# Tuning a minibinder against a DUF3489 domain-containing protein

The target is a DUF3489 domain-containing protein from Alphaproteobacteria.

Target sequence: MSDADDRIEIESITSPNHVQRVNRAKYMAMREALLPVLPKTAPGVTVAEAKAALLDHLSPDLFPGGAKAGWWLKAVQLDLEAKGVIARGSAKPVRLYRCA

Starting binder: MSKREKRREAEKFIKDGLEEVRENGEDPEEYKHYVYDTFRDYAFDKYYPSDEEVLLIFEEILNQ

Modelled complex:
């Protein structure tokens, strides 16, 4: 029987009526790389700036050569926004900051 | 960014998303909606397209 904890349910501000099950290890690795690079106050940093800053913190085993980092950053961003852990401002390009 | 470069980046993003969520064993239509909604947010922040352009790009890539 597979370990029920190898997946994690995530939300998204773009799909508020649905949860998605995704790989727990990859989700957590991206979350742990993303949160430290975000300022604790608005207006924060752009998504591109956050991606550049977090690449050195990503597990090379889970993200070989940075593969799929763009997808996982967006997935984790939208989940953390839905949970109120981070927020975006009104400016373009989007800027992110921690609010919890 | 050229039209060709935008298409290559969209294709990579969408395919990466489909690969990562496909293994959940749930209804494929649910995966497609999730990947579409995620791609739409990515595309508006990066390319600033219309809703119609986002849907057309997604549909083209999904059907290849």
């Amino acid at each position: 029987m597979s370990d029920a904890d190898d997946r994690i349910e995530i939300e998204s501000i773009t799909s508020p009526n649905h949860v998605q099950r995704v790989n727990r290890a990859k989700y957590m690795a991206m979350r742990e790389a993303l949160l430290p690079v975000l300022p604790k106050t608005a207006p924060g940093v752009t998504v591109a700036e956050a991606k550049a800053a977090l690449l050195d913190h990503l597990s090379p085993d889970l993200f070989p050569g940075g593969a799929k980092a763009g997808w996982w950053l967006k997935a984790v961003q939208l989940d953390l926004e839905a949970k109120g852990v981070i927020a975006r401002g009104s400016a373009k390009p989007v800027r992110l900051y921690r609010c919890a | 960014m050229s039209k060709r470069e935008k298409r290559r980046e969209a294709e990579k993003f969408i395919k990466d998303g489909l690969e990562e969520v496909r293994e959940n064993g749930e209804d494929p239509e649910e995966y497609k909606h999730y990947v579409y909604d995620t791609f739409r947010d990515y595309a508006f922040d990066k390319y600033y397209p219309s809703d119609e352009e986002v849907l057309l790009i997604f549909e083209e890539i999904l059907n290849q």

Nothing here is measured: the structures are predicted, and each effect on binding is judged from how a model scores the interface.

## Around target Trp71 and its neighboring lysines

Trial 1 makes the binder mutations E20D/Y34R. In the starting design, which is the first parent, Glu20 on helix 1 forms salt bridges with target Lys26 and Lys68, rests against Trp71 and Trp72, and hydrogen-bonds to the latter. Tyr34 on helix 2 lies against target Gln20 and Trp71.

The variant is inferior by the score. Asp20 keeps only a contact with target Trp72, while Arg34 leaves Trp71 and bonds to the backbone of target His18 and Val19. Aspartate is probably too short to reach the lysines, though losing the tyrosine ring may also matter.

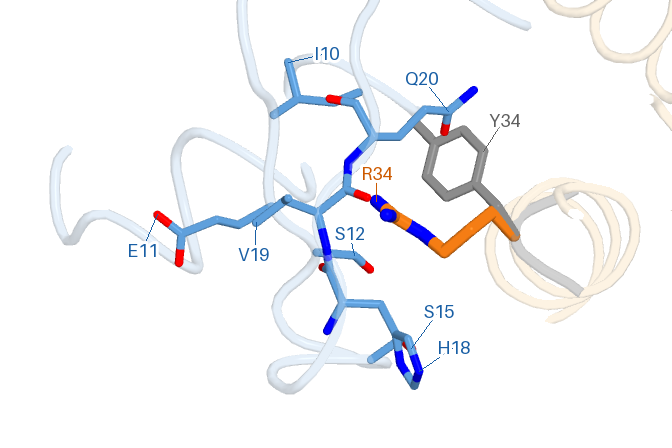
Y34R near target His18, Val19 and Gln20, with the old side chain in gray, the new one in orange and target residues in blue. Throughout, dashed lines are the polar contacts of just the one model drawn; the description keeps to bonds found in a majority of the models.

Trial 2 tries D37L/D41W on helix 2. Asp37 touches target Thr14 and hydrogen-bonds to Ser15. Asp41 sits against target Thr14 and Leu78 and pairs with the charges of Lys74 and Arg88.

By the score, this design is inferior to the parent. Leu37 only grazes the target. Trp41 spreads over target Ile13, Thr14, Leu78 and Arg88 but cannot form salt bridges, and binder Asp45 takes up Lys74 at the expense of its bond to target Val94. The added nonpolar surface seems a poor trade for the polar contacts.

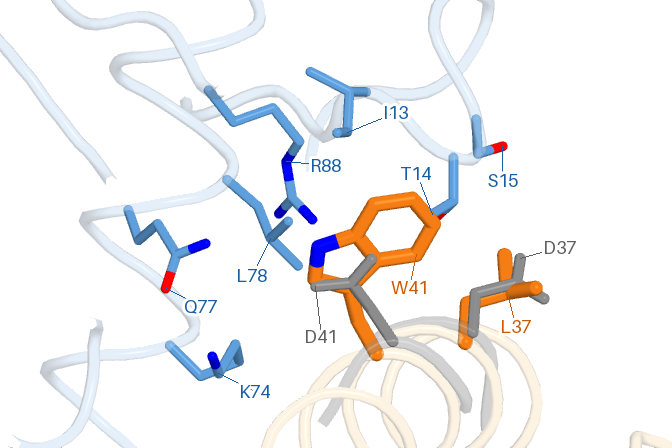
D37L/D41W beside target Thr14, Ser15, Lys74, Leu78 and Arg88.

Trial 3 introduces E23K/L62M. Glu23 on helix 1 only brushes target Arg7, and Leu62 on helix 3 has no lasting contact with the target.

The result is superior by the score and becomes the parent. The mutated residues' contacts do not explain why: Met62 stays off the interface, and Lys23 sits near target Lys26 and Lys68, which should repel it. Elsewhere, binder His33 replaces Asp37 in bonding to target Ser15 and settles against His18, so the benefit may be indirect.

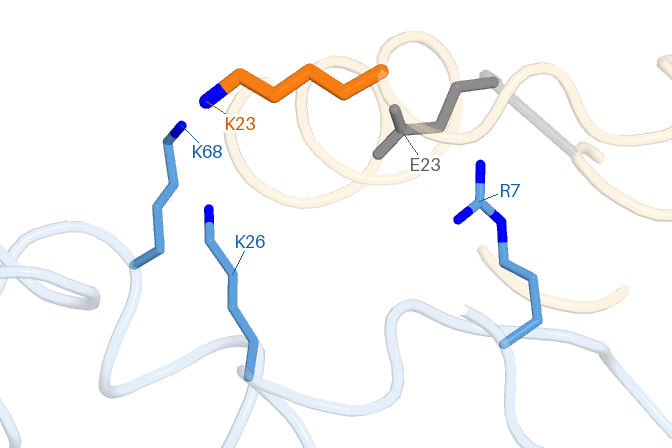
E23K with target Arg7, Lys26 and Lys68.

Trial 4 applies V35A/T38D to this new parent. Both helix 2 residues lean on target Trp71, and Thr38 also meets target Lys74.

This pair is far inferior by the score. Ala35 and Asp38 keep the same partners, but the binder shifts on the target, and its Phe13 loses hold of Trp71 and Lys74. A carboxylate may be costly to bury beside the tryptophan ring, and alanine offers that ring less surface. Either could drive the shift.

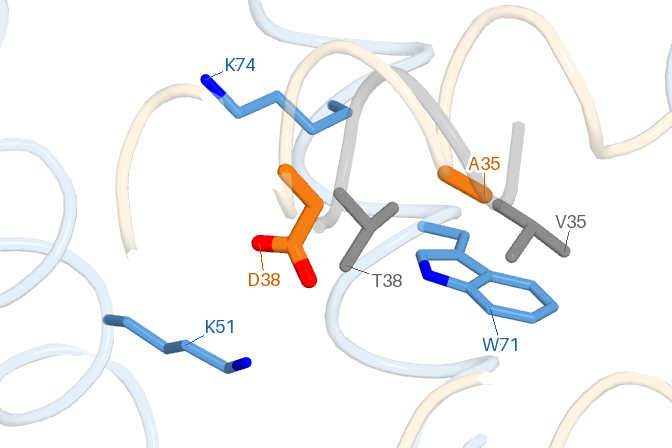
V35A/T38D near target Trp71 and Lys74, with the old binder laid onto the new pose.

## Along helix 2 and the loop beyond it

Trial 5 combines H33E/D45P. His33 bonds to target Ser15 and touches His18, while Asp45 lies against target Val94 and hydrogen-bonds to its backbone.

The score marks the variant as far inferior. The model cannot place it reliably on the target, so there are no new contacts to read. Proline may distort the end of helix 2, and glutamate may be a poor substitute for the histidine ring.

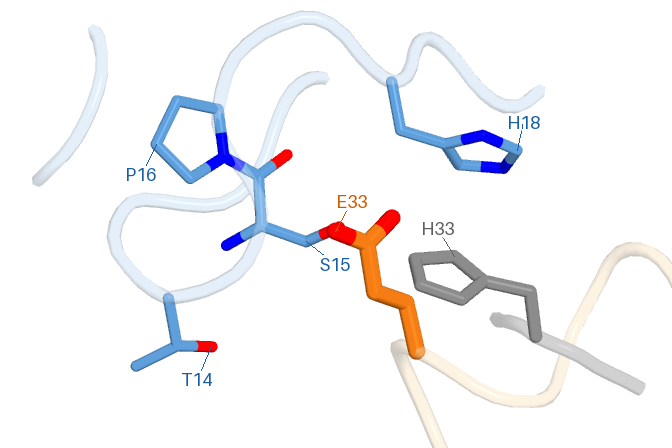
H33E near target Ser15 and His18, with the variant laid onto the parent's pose.

Trial 6 makes E30M/V35F/Y48F. Glu30 skims target Gln20, Val35 contacts target Trp71, and Tyr48, in the loop after helix 2, rests on target Lys92.

The combination proves inferior by the score. Met30 finds no stable partner, Phe35 hardly meets target Trp71, and Phe48 moves to target Pro93. Binder Glu20 also loses its salt bridges. One possibility is that the larger ring at position 35 changes how the helices sit.

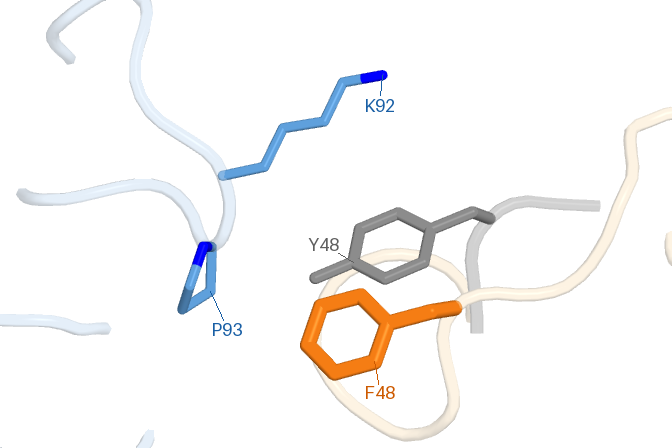
Y48F beside target Lys92 and Pro93.

In trial 7, Y42D/Y48V replaces the tyrosines that lie against target Lys74 and Lys92, respectively.

The design is inferior by the score, and by a wide margin. Asp42 still touches target Lys74 but forms no salt bridge, Val48 falls out of contact, and binder Glu20 loses its bond to target Trp72. Aromatic rings can cover the long hydrocarbon stem of a lysine, which may be what these smaller residues fail to do.

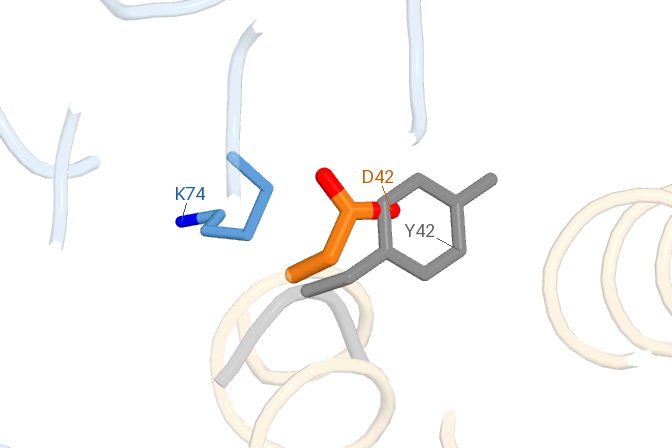
Y42D next to target Lys74.

## Helix 1 and the start of helix 2

Trial 8 tests E19R/N24D/E26D. Glu19 forms a salt bridge with target Lys68. Asn24 touches target Arg7 and Asn23, with a backbone hydrogen bond to Arg7, and the binder's loop residue Glu26 pairs with that same arginine.

The score is essentially unchanged, and the parent stays. Arg19 remains against target Lys68 despite their like charges, Asp24 and Asp26 disengage, and binder Phe44 picks up target Lys92. The lost interactions may be worth little, or the new contact may offset them.

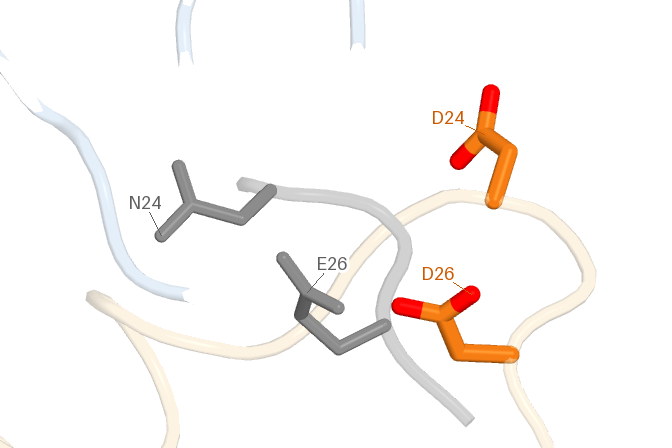
N24D/E26D with the old binder laid onto the new pose and no target residue near enough to draw.

Trial 9 pairs E20K with Y48I. Glu20 bridges target Lys26 and Lys68 and bonds to Trp72, while Tyr48 contacts target Lys92.

By the score the variant is far inferior, and no dependable binding arrangement is predicted. Placing a positive charge between the target's lysines is a likely cause, although the loss of the ring at position 48 cannot be separated from it.

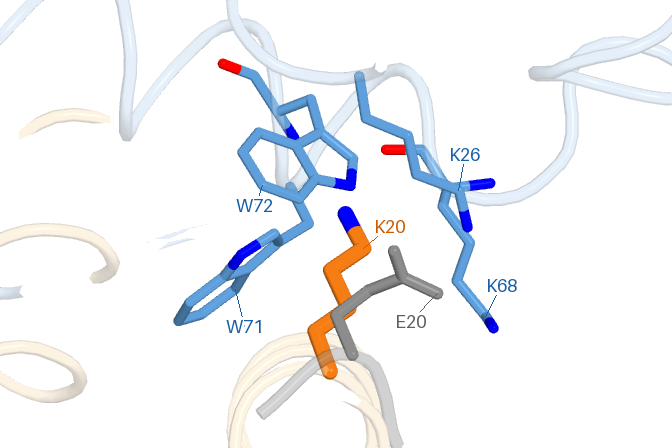
E20K among target Lys26, Lys68, Trp71 and Trp72, with the variant laid onto the parent's pose.

Trial 10 makes N24L/E30H/V35W. In the parent, Asn24 meets target Arg7 and Asn23, Glu30 lies at the fringe of target Gln20, and Val35 sits on target Trp71.

These mutations come out inferior by the score. Although His30 makes no steady contact, Leu24 lies against target Arg7, Val22 and Asn23, and Trp35 touches target Trp71 and bonds to Gln20. Meanwhile binder His33 loses its bond to target Ser15, and Tyr34 loses target Ile10 and Val22. The new side chains may be making their contacts at their neighbors' expense.

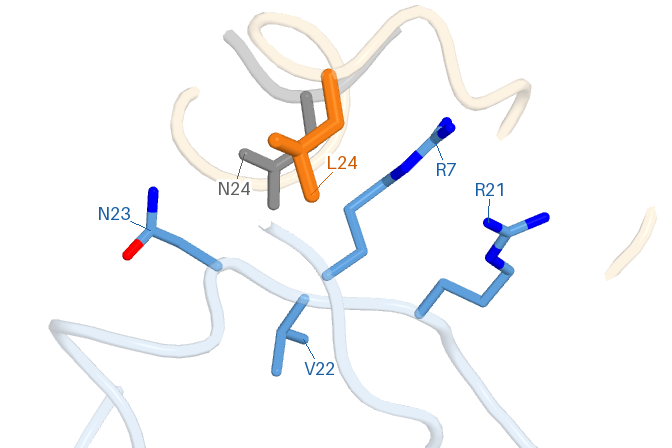
N24L with target Arg7, Arg21, Val22 and Asn23.

Trial 11 tries E19D/Y31K/V35I. Glu19 pairs with target Lys68, Tyr31 scarcely reaches target Gln20, and Val35 contacts target Trp71.

This design is superior by the score and takes over as the parent. Asp19 keeps the salt bridge, Lys31 hydrogen-bonds to target Gln20, and Ile35 stays on target Trp71, which binder Glu20 now touches again. The new bond may help, and isoleucine may fit where the aromatic residues did not, since it keeps valine's branching and adds just one carbon. None of the three can be credited alone.

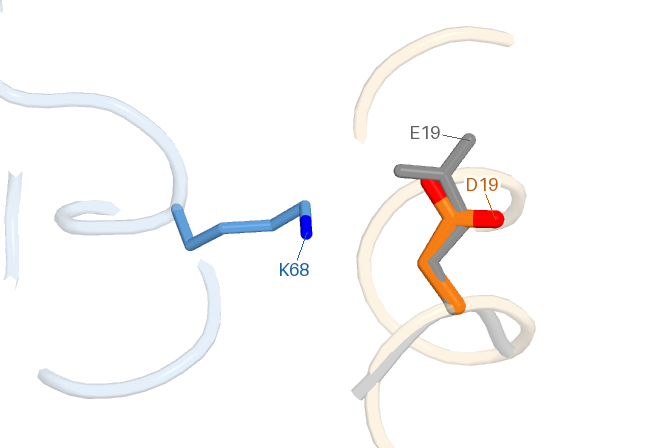
E19D beside target Lys68.

## Around target Lys74 and Val94

Trial 12 introduces D41S/D45G. Asp41 forms salt bridges with target Lys74 and Arg88 and touches Leu78, and Asp45 bonds to the backbone of target Val94.

The variant scores about level with the parent and is not kept. Ser41 hydrogen-bonds to target Lys74 and still meets Leu78, while Gly45 has no regular partner. A small polar residue appears able to stand in at position 41, and the bond from Asp45 looks dispensable. That suggests trial 5 suffered from more than the loss of this bond.

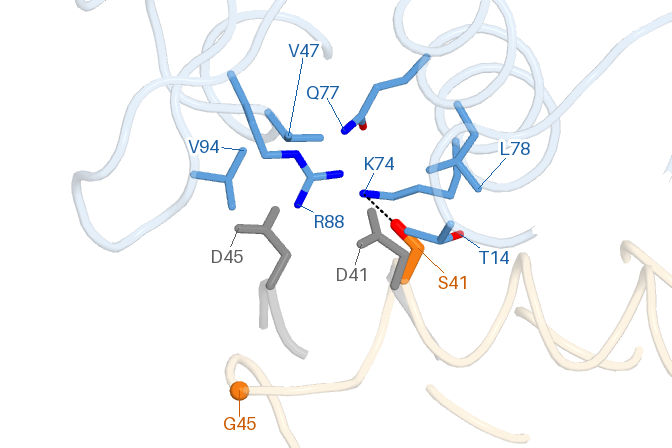
D41S/D45G near target Lys74, Leu78, Arg88 and Val94.

Trial 13 makes K12N/Y42F/F44Y. Lys12 has no stable contact with the target, Tyr42 rests on target Lys74, and Phe44 just reaches target Lys92.

The score shows no real difference, so the parent stands. Asn12 remains unengaged, Phe42 eases away from target Lys74, and Tyr44 settles onto target Lys92. A small loss and a small gain may cancel.

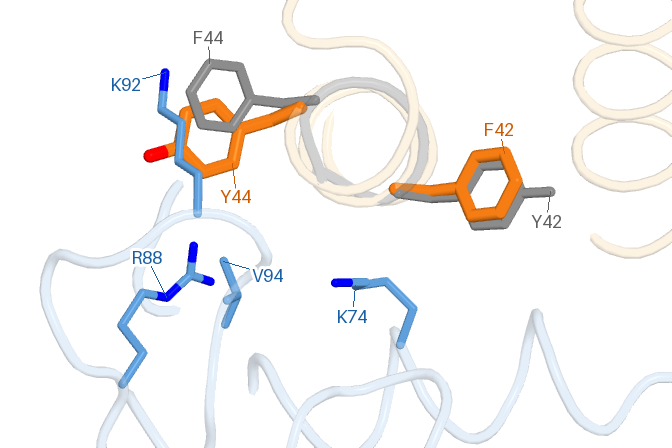
Y42F/F44Y with target Lys74, Arg88, Lys92 and Val94.

Trial 14 applies Y42F/F44Y alone, again changing the ring on target Lys74 and the one at the edge of target Lys92.

It too is comparable to the parent by the score and is set aside. Phe42 grazes target Lys74, and Tyr44 contacts target Lys92 and Val94. Comparison with trial 13 suggests that K12N has little effect.

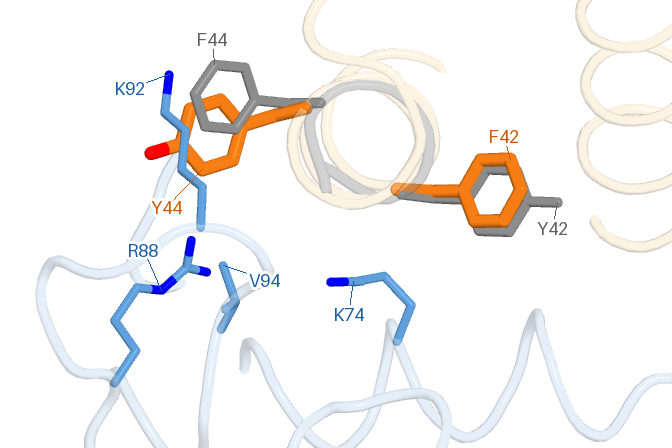
Y42F/F44Y near target Lys74, Lys92 and Val94.

Trial 15 tests F13N/Y42F. Phe13 on helix 1 covers target Gly70, Trp71 and Lys74, and Tyr42 touches the same lysine.

Here the variant is inferior by the score. Asn13 makes only glancing contact with target Gly70 and Trp71, while Phe42 stays on Lys74. Because Y42F is tolerated alongside F44Y, losing the Phe13 ring is the likelier cause, though F13N is not tested alone.

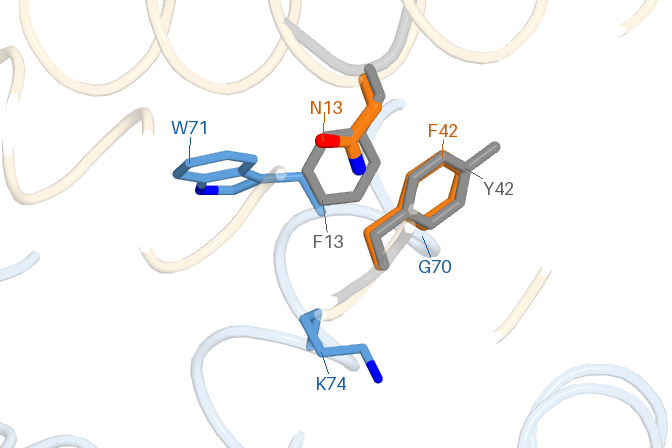
F13N/Y42F beside target Gly70, Trp71 and Lys74.

Trial 16 makes E9I/D45S. Glu9 has no consistent partner on the target, and Asp45 touches target Val94 and bonds to its backbone.

The design is neither superior nor inferior by the score, and the parent is retained. Ile9 stays out of contact, Ser45 hydrogen-bonds to target Lys74, and binder Phe44 now meets target Val94. As in trial 12, position 45 seems not to need an acid.

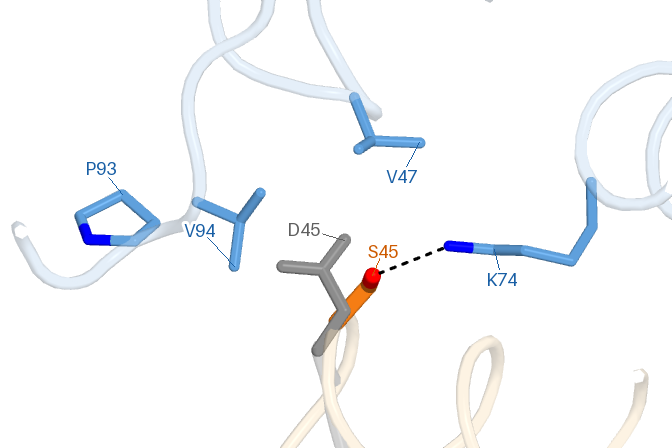
D45S among target Val47, Lys74, Pro93 and Val94.

## The whole interface

The best design comes from trial 11. It carries E19D/E23K/Y31K/V35I/L62M, is superior to the start by the score, and has a confidently predicted interface.

Final binder: MSKREKRREAEKFIKDGLDEVRKNGEDPEEKKHYIYDTFRDYAFDKYYPSDEEVLLIFEEIMNQ

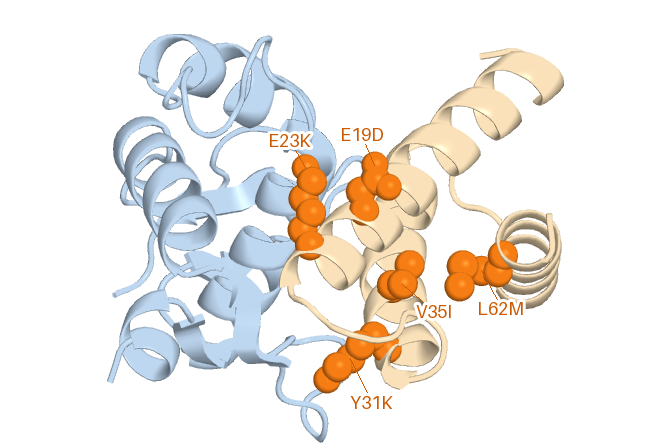
The final complex, with the target in pale blue, the binder in pale orange and the side chains that differ from the start as orange spheres.

The predictions favor a binder that surrounds target Trp71 with uncharged side chains of the right size: aromatic rings at 13 and 34, valine or isoleucine at 35, and threonine at 38. They also favor glutamate at 20, where it can reach target Lys26, Lys68 and Trp72. Around this core, they appear to prefer rings at 42 and 48 near target Lys74 and Lys92, histidine at 33, and small polar or acidic residues at 37 and 41. Lys31 adds a modelled hydrogen bond to target Gln20. Binder positions 9, 12 and 19 look permissive, as does 45 for small residues.

The changes to avoid, on these predictions, are shortening Glu20 or reversing its charge, putting alanine or an aromatic residue at 35, placing an acid at 33 or 38, and removing the interface rings. Large nonpolar residues at 37 and 41 and proline at 45 are also disfavored. Because every trial changes several residues at once, each of these single-position preferences is an inference.